The target is deoxyuridine 5'-triphosphate nucleotidohydrolase, an enzyme that hydrolyses dUTP and so helps keep uracil out of DNA.

Target sequence: MTSASESAPAVSSPPAKRVKTDEATTTTMPAAAAAAATEQVPSLQVKKLSPAGRLPTRGSAFAAGYDLYAAKDTTVPARGKVLVDTDISIAVPAGTYGRIAPRSGLASKHFIDTGAGVIDADYRGQVKVLLFNHAEADYAIKEGDRIAQLVLERIVTPDVVEVEELQESVRGAGGFGSTGYGNTN

The starting design is a helical minibinder of 69 residues: SSREELQRALSAFGERMDEPSAEEFIRKVLGFSREDRELLVRILERWKEGFPRGSEERRILEEVIRRLR

Predicted structure:
Amino acid sequence: MTSASESAPAVSSPPAKRVKTDEATTTTMPAAAAAAATEQVPSLQVKKLSPAGRLPTRGSAFAAGYDLYAAKDTTVPARGKVLVDTDISIAVPAGTYGRIAPRSGLASKHFIDTGAGVIDADYRGQVKVLLFNHAEADYAIKEGDRIAQLVLERIVTPDVVEVEELQESVRGAGGFGSTGYGNTN
Amino acid sequence: SSREELQRALSAFGERMDEPSAEEFIRKVLGFSREDRELLVRILERWKEGFPRGSEERRILEEVIRRLR
Repeated sequence: MTSASESAPAVSSPPAKRVKTDEATTTTMPAAAAAAATEQVPSLQVKKLSPAGRLPTRGSAFAAGYDLYAAKDTTVPARGKVLVDTDISIAVPAGTYGRIAPRSGLASKHFIDTGAGVIDADYRGQVKVLLFNHAEADYAIKEGDRIAQLVLERIVTPDVVEVEELQESVRGAGGFGSTGYGNTN
Repeated sequence: SSREELQRALSAFGERMDEPSAEEFIRKVLGFSREDRELLVRILERWKEGFPRGSEERRILEEVIRRLR
């Protein structure tokens, strides 16, 4: 039995303060949590496709992802979009996929949006970043600018099985958003 | 509303990214056209993906999105 990936119950942790999933409070699962904490994740492997490729970096140990860098000067046209080259290829660890997510500041300060991107574990093409410019003026990207971040997430890929009925769940189907075991919101 | 209005609203919210600025943003955006509101919601949906799960910023963005849909 592999570790309980945690914790189906942990799903209910929510609020603005975070995660104090109570690391300081040892719960009845500390042994499993401790074991999981010592497990080593394989490296994110990166190949530079040109001298302009830059290794993804994390801004801090708590950062959600790794910064991705533009490989050359590129313009995002007013009201338009562009695929920005990073000149890198990656191999994400098995059991994960890569997601291209916005870096902070582009949307709020420059009205630049980042298109979703999924990088499967076997993808070896160049990582490119799709940017949309919702503003009325062109936005200039310079070589070496941070243009997105790469987030790695664990996934499971079980077989798909068709059923005619689904087992009733705690949330049920009643008015999505209503919820809670034994009650509705 | 003009794209400049949308950008200004988003920028003001992004500067603080706290509950009071979110409330102000929601109030303003509810006065925008449906098309502009839908655009902002799509931008917010993508923007939240740049924050760690469980972070305060992501939670605030999720609440804003919920209120604007």

The site on the target includes a helix carrying Ser104, Ala107, Ser108 and Lys109, the loop residues Phe111 and His134, and strand residues such as Arg79 and Asp113. All structures and binding effects here are predictions drawn from computer-generated interfaces, and none is measured.

## Mutant 1: Q7V

Does Q7V affect how the binder binds the target? It seems to: predicted binding weakens sharply. In the starting design, our first incumbent, binder Gln7 hydrogen-bonds to the backbone of target Lys109 and rests against Phe111. Valine's side chain cannot make that bond and suits a helix less well, which may explain why no reliable complex emerges.

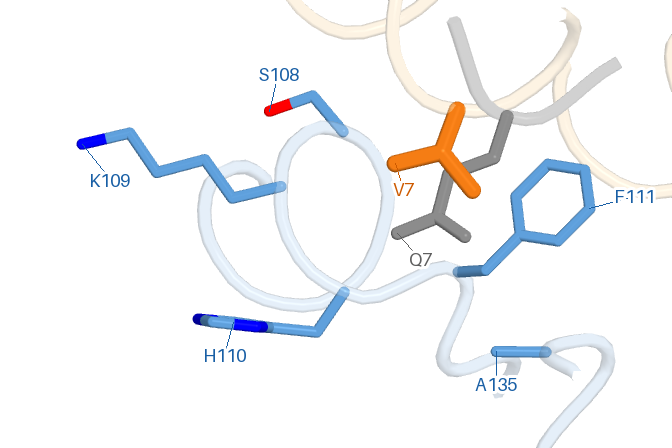
Q7V, with the old side chain gray, the new one orange, and target residues including Lys109 and Phe111 blue. The close-ups each come from a single predicted structure, whose polar contacts are dashed; the discussion ignores those that don't recur across predictions.

## Mutant 2: G14R

What, is the predicted binding consequence of G14R? Decline, and a large one. Binder Gly14 only grazes target Ser108. The mutant has no convincing placement, perhaps because a long, charged side chain cannot fit where glycine leaves room.

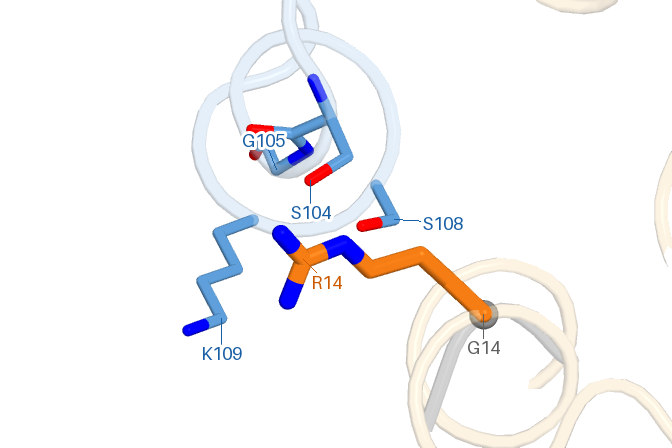
G14R overlaid on the earlier pose, near target Ser104, Gly105, Ser108 and Lys109.

## Mutant 3: L10Y

Is L10Y a gain-of-affinity substitution? No, it greatly reduces predicted affinity. Binder Leu10 nestles against target Ala107, Ser108 and Phe111. Tyrosine may be too bulky or polar for this space, though the mutant's position is too uncertain to tell.

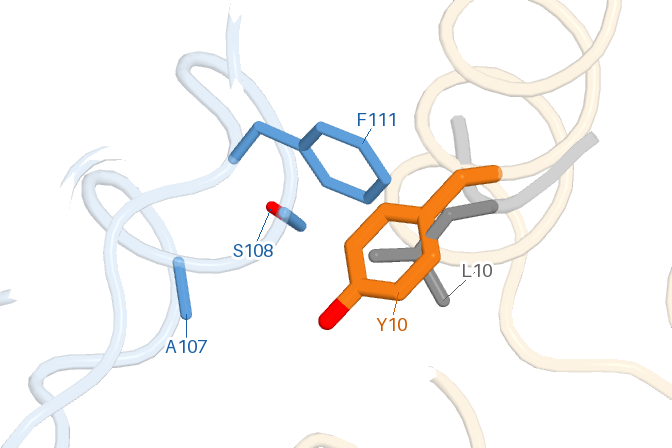
L10Y beside target Ala107, Ser108 and Phe111.

## Mutant 4: R3D

Is binding lower or higher after R3D? Much lower, by prediction. Binder Arg3 touches target Phe111, Glu136 and the like-charged Arg79, and hydrogen-bonds to the backbone of His134. Aspartate yields no dependable complex. It might suit Arg79, but it cannot donate that hydrogen bond and may repel Glu136.

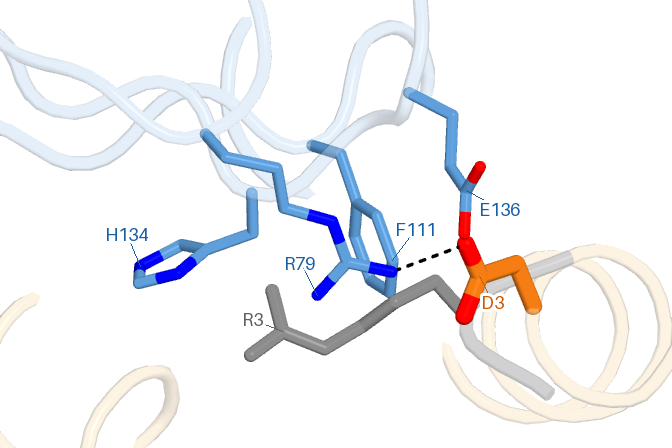
R3D among target Arg79, Phe111, His134 and Glu136.

## Mutant 5: Q7V and G50M

If we swap in Q7V and G50M, does the binder hold on any differently? Yes, its predicted hold is far weaker, with no credible bound arrangement. Binder Gly50 hydrogen-bonds through its backbone to target Gln149, and methionine could crowd that approach. However, Q7V is already very damaging alone, so the effect of G50M is unknown.

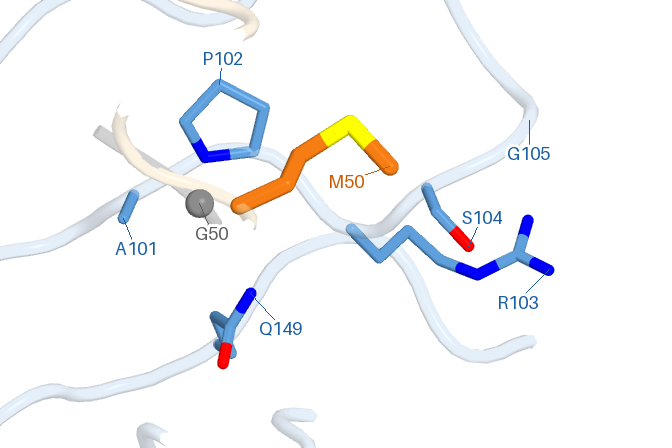
G50M overlaid on the earlier pose, near target Ala101, Pro102 and Gln149.

## Mutant 6: I43F

Does I43F affect binding? It seems to: predicted binding improves. Binder Ile43 lies against target Phe111 and His134, whereas Phe43 keeps Phe111 and reaches Ala107 and Asp113. The broader ring probably fills this patch better. Elsewhere, binder Trp47 gains a hydrogen bond to target Ser104, and binder Arg3 stops packing against target Arg79. This mutant becomes the incumbent.

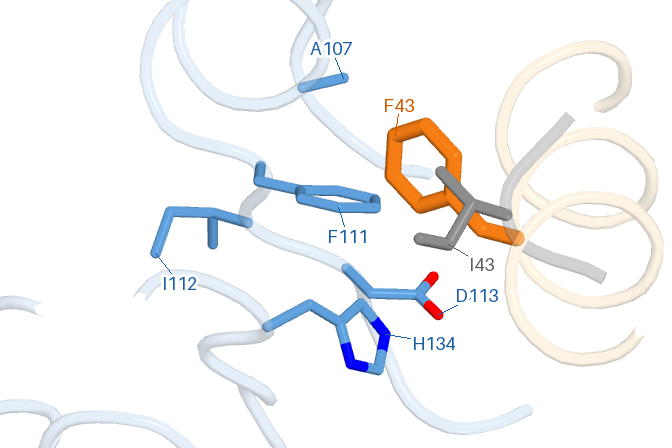
I43F with target Ala107, Phe111, Ile112, Asp113 and His134.

## Mutant 7: A12E and E15D

Which word describes the predicted effect of A12E with E15D? Improvement. Binder position 12 makes no lasting target contact before or after. Glu15 makes none either, but Asp15 forms a salt bridge with target Lys109, and binder Phe43 now also touches target Ile112. The shorter acid may place its charge better, although neither substitution is tested alone. Both pass into the incumbent.

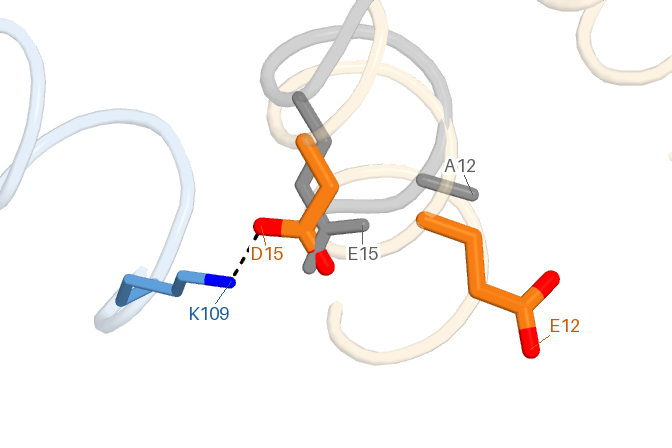
E15D and A12E, shown with target Lys109.

## Mutant 8: L39S

Is L39S a gain-of-affinity substitution? No, it reduces computed affinity. Binder Leu39 leans on target His134, while the small, polar serine finds no stable partner. The lost packing seems to outweigh a new salt bridge between binder Arg3 and target Glu136.

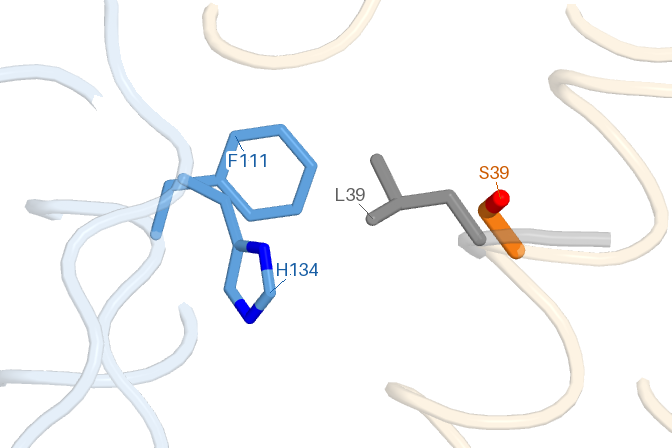
L39S near target Phe111 and His134.

## Mutant 9: Q7V and F43I

Is binding lower or higher after Q7V and F43I? Far lower in the model, which cannot place the binder reliably. The pair removes the amide that bonds to target Lys109 and the ring that spans Ala107, Phe111, Ile112, Asp113 and His134. This agrees with the earlier single substitutions, which favor glutamine at binder position 7 and phenylalanine at 43.

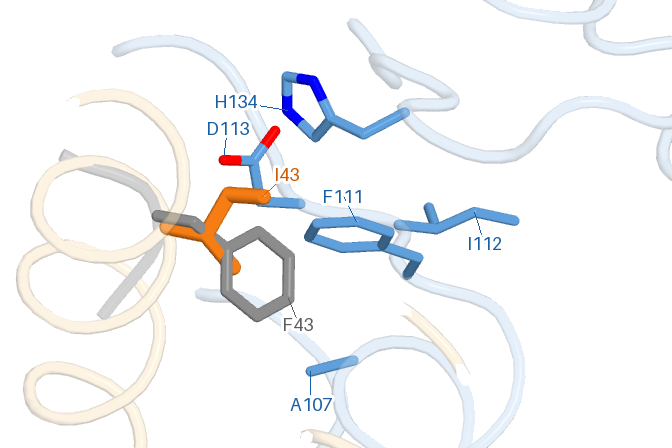
F43I overlaid on the earlier pose, with target Ala107, Phe111, Ile112, Asp113 and His134.

## Mutant 10: L10Y and F51K

With L10Y and F51K swapped in, does the binder hold on differently? Yes, it is predicted to lose much of its hold, and its placement becomes uncertain. Binder Leu10 contacts target Ser108 and Phe111, while binder Phe51, in a loop, just brushes target Ala64 and Ser104. L10Y could account for the loss by itself, so F51K cannot be judged.

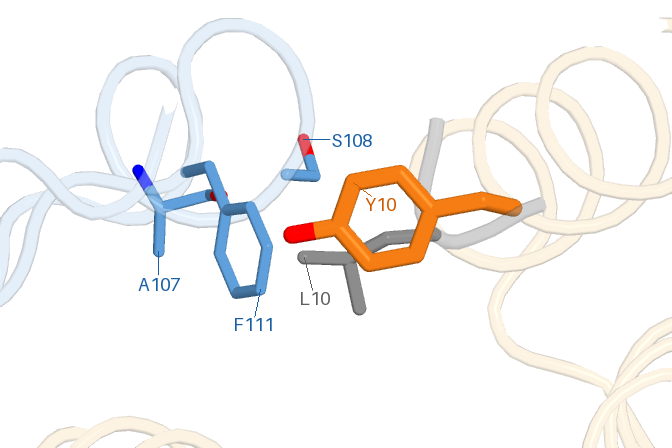
L10Y overlaid on the earlier pose, beside target Ala107, Ser108 and Phe111.

## Mutant 11: D15L

Does D15L change binding? It appears to: modelled binding weakens greatly, and no trustworthy complex forms. Leucine cannot replace the salt bridge from binder Asp15 to target Lys109. Yet earlier designs with Glu15 dock without that bridge, so putting a hydrophobic group in a polar setting may add to the cost.

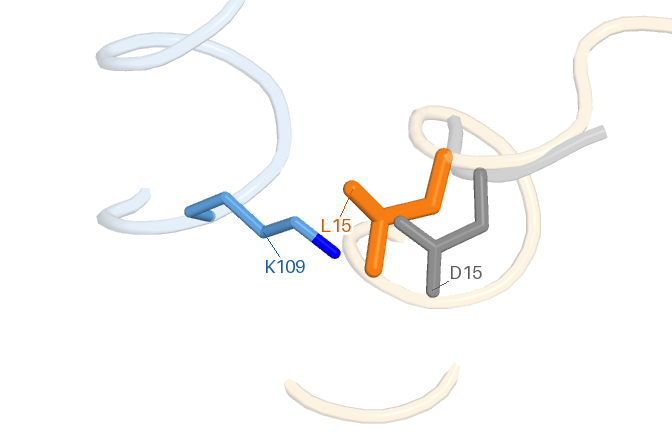
D15L overlaid on the earlier pose, near target Lys109.

## Mutant 12: F43Y

What is the predicted consequence of F43Y? Decline. Binder Tyr43 keeps the ring's packing partners and adds hydrogen bonds to the backbone of target Ala107 and Ile112, while binder Arg3 loses packing against target Phe111 and His134. The contacts do not clearly explain the result. Burying the hydroxyl may cost more than its bonds repay.

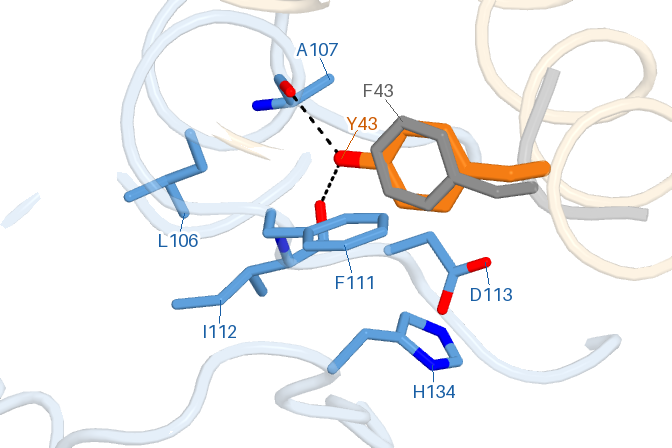
F43Y among target Leu106, Ala107, Phe111, Ile112, Asp113 and His134.

## Mutant 13: R3T

Does R3T bring a gain in affinity? No, predicted affinity falls. Binder Thr3 replaces a like-charge encounter with a hydrogen bond to target Arg79, and still touches Glu136. However, it gives up arginine's contacts with target Phe111 and His134, including the backbone hydrogen bond. Together with R3D, this suggests that reach matters more here than relieving repulsion.

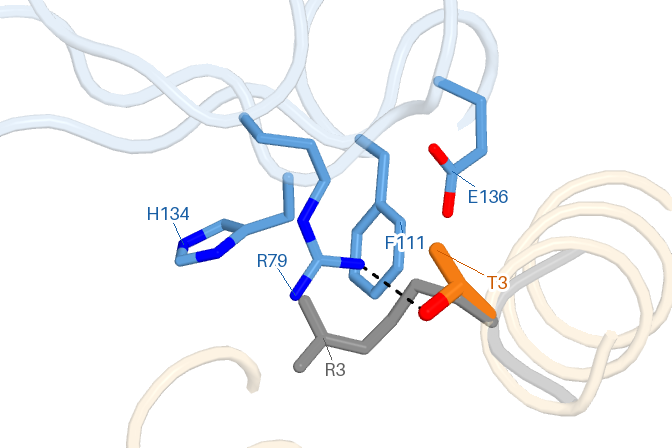
R3T, with the old binder overlaid on the new pose, near target Arg79, Phe111, His134 and Glu136.

## Mutant 14: L6M

Is binding lower or higher after L6M? Higher, as computed. Both Leu6 and Met6 of the binder sit against target Phe111, and binder Arg3 loses packing against target Phe111 and His134, so the contacts offer no obvious reason. Flexible methionine may simply fit the ring better. L6M joins the incumbent.

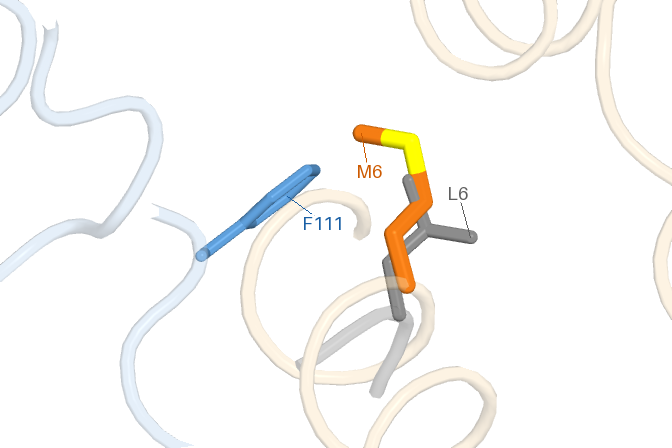
L6M beside target Phe111.

## Mutant 15: R46Y

If we swap in R46Y, does the binder's hold change? Yes, its predicted grip is much weaker. Binder Tyr46 touches target Asp113 as Arg46 does, but lacks the positive charge that probably suits this acidic neighbor. Binder Glu49 also loses its packing against target Arg99, while binder Arg53 no longer sits near that like charge, suggesting a wider rearrangement.

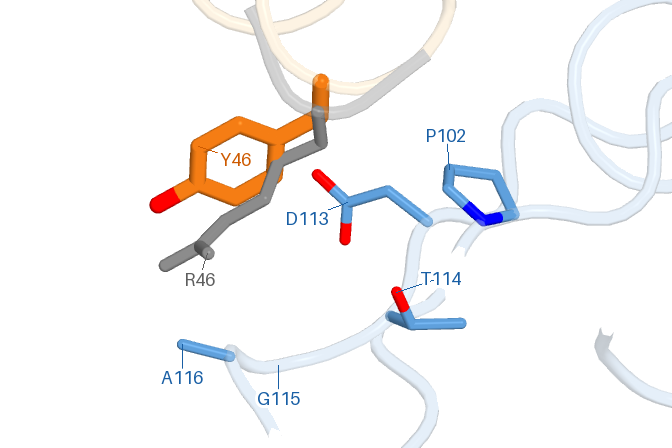
R46Y near target Pro102, Asp113 and Thr114.

## What this target wants

The best design is mutant 14, which carries L6M, A12E, E15D and I43F. It has a confidently modelled interface and is predicted to bind far better than the start.

Final sequence: SSREEMQRALSEFGDRMDEPSAEEFIRKVLGFSREDRELLVRFLERWKEGFPRGSEERRILEEVIRRLR

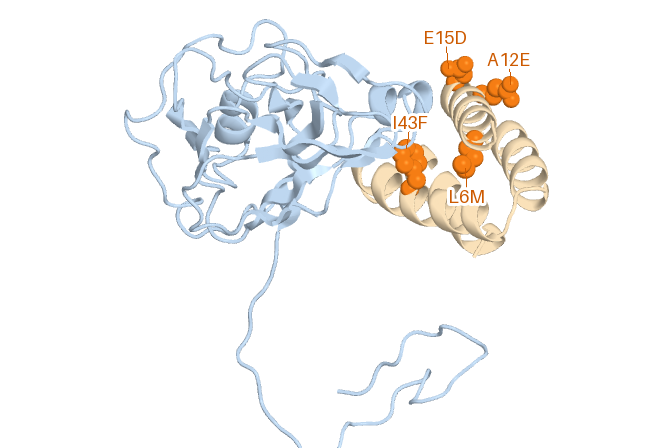
The final complex, with the target pale blue, the binder pale orange, and side chains that differ from the start as orange spheres.

The predictions favor a hydrophobic cluster around target Phe111, built from binder Met6, Leu10, Leu40 and Phe43, with leucine preferred to serine at nearby position 39. At position 43, a plain aromatic ring does better than isoleucine or tyrosine.

Around that cluster, they favor long hydrogen-bond donors, binder Arg3 and Gln7, that reach the target backbone at His134 and Lys109. They also favor complementary charges, with binder Asp15 toward target Lys109 and binder Arg46 beside target Asp113, although neither pair forms a steady salt bridge in the final model. Binder Trp47, Glu49 and Arg53 add polar bonds to target Ser104, Arg99 and Glu153, respectively, but their importance is untested.

The predictions argue against arginine at binder Gly14, short side chains at positions 3 and 7, leucine at 15, and tyrosine at 10, 43 or 46.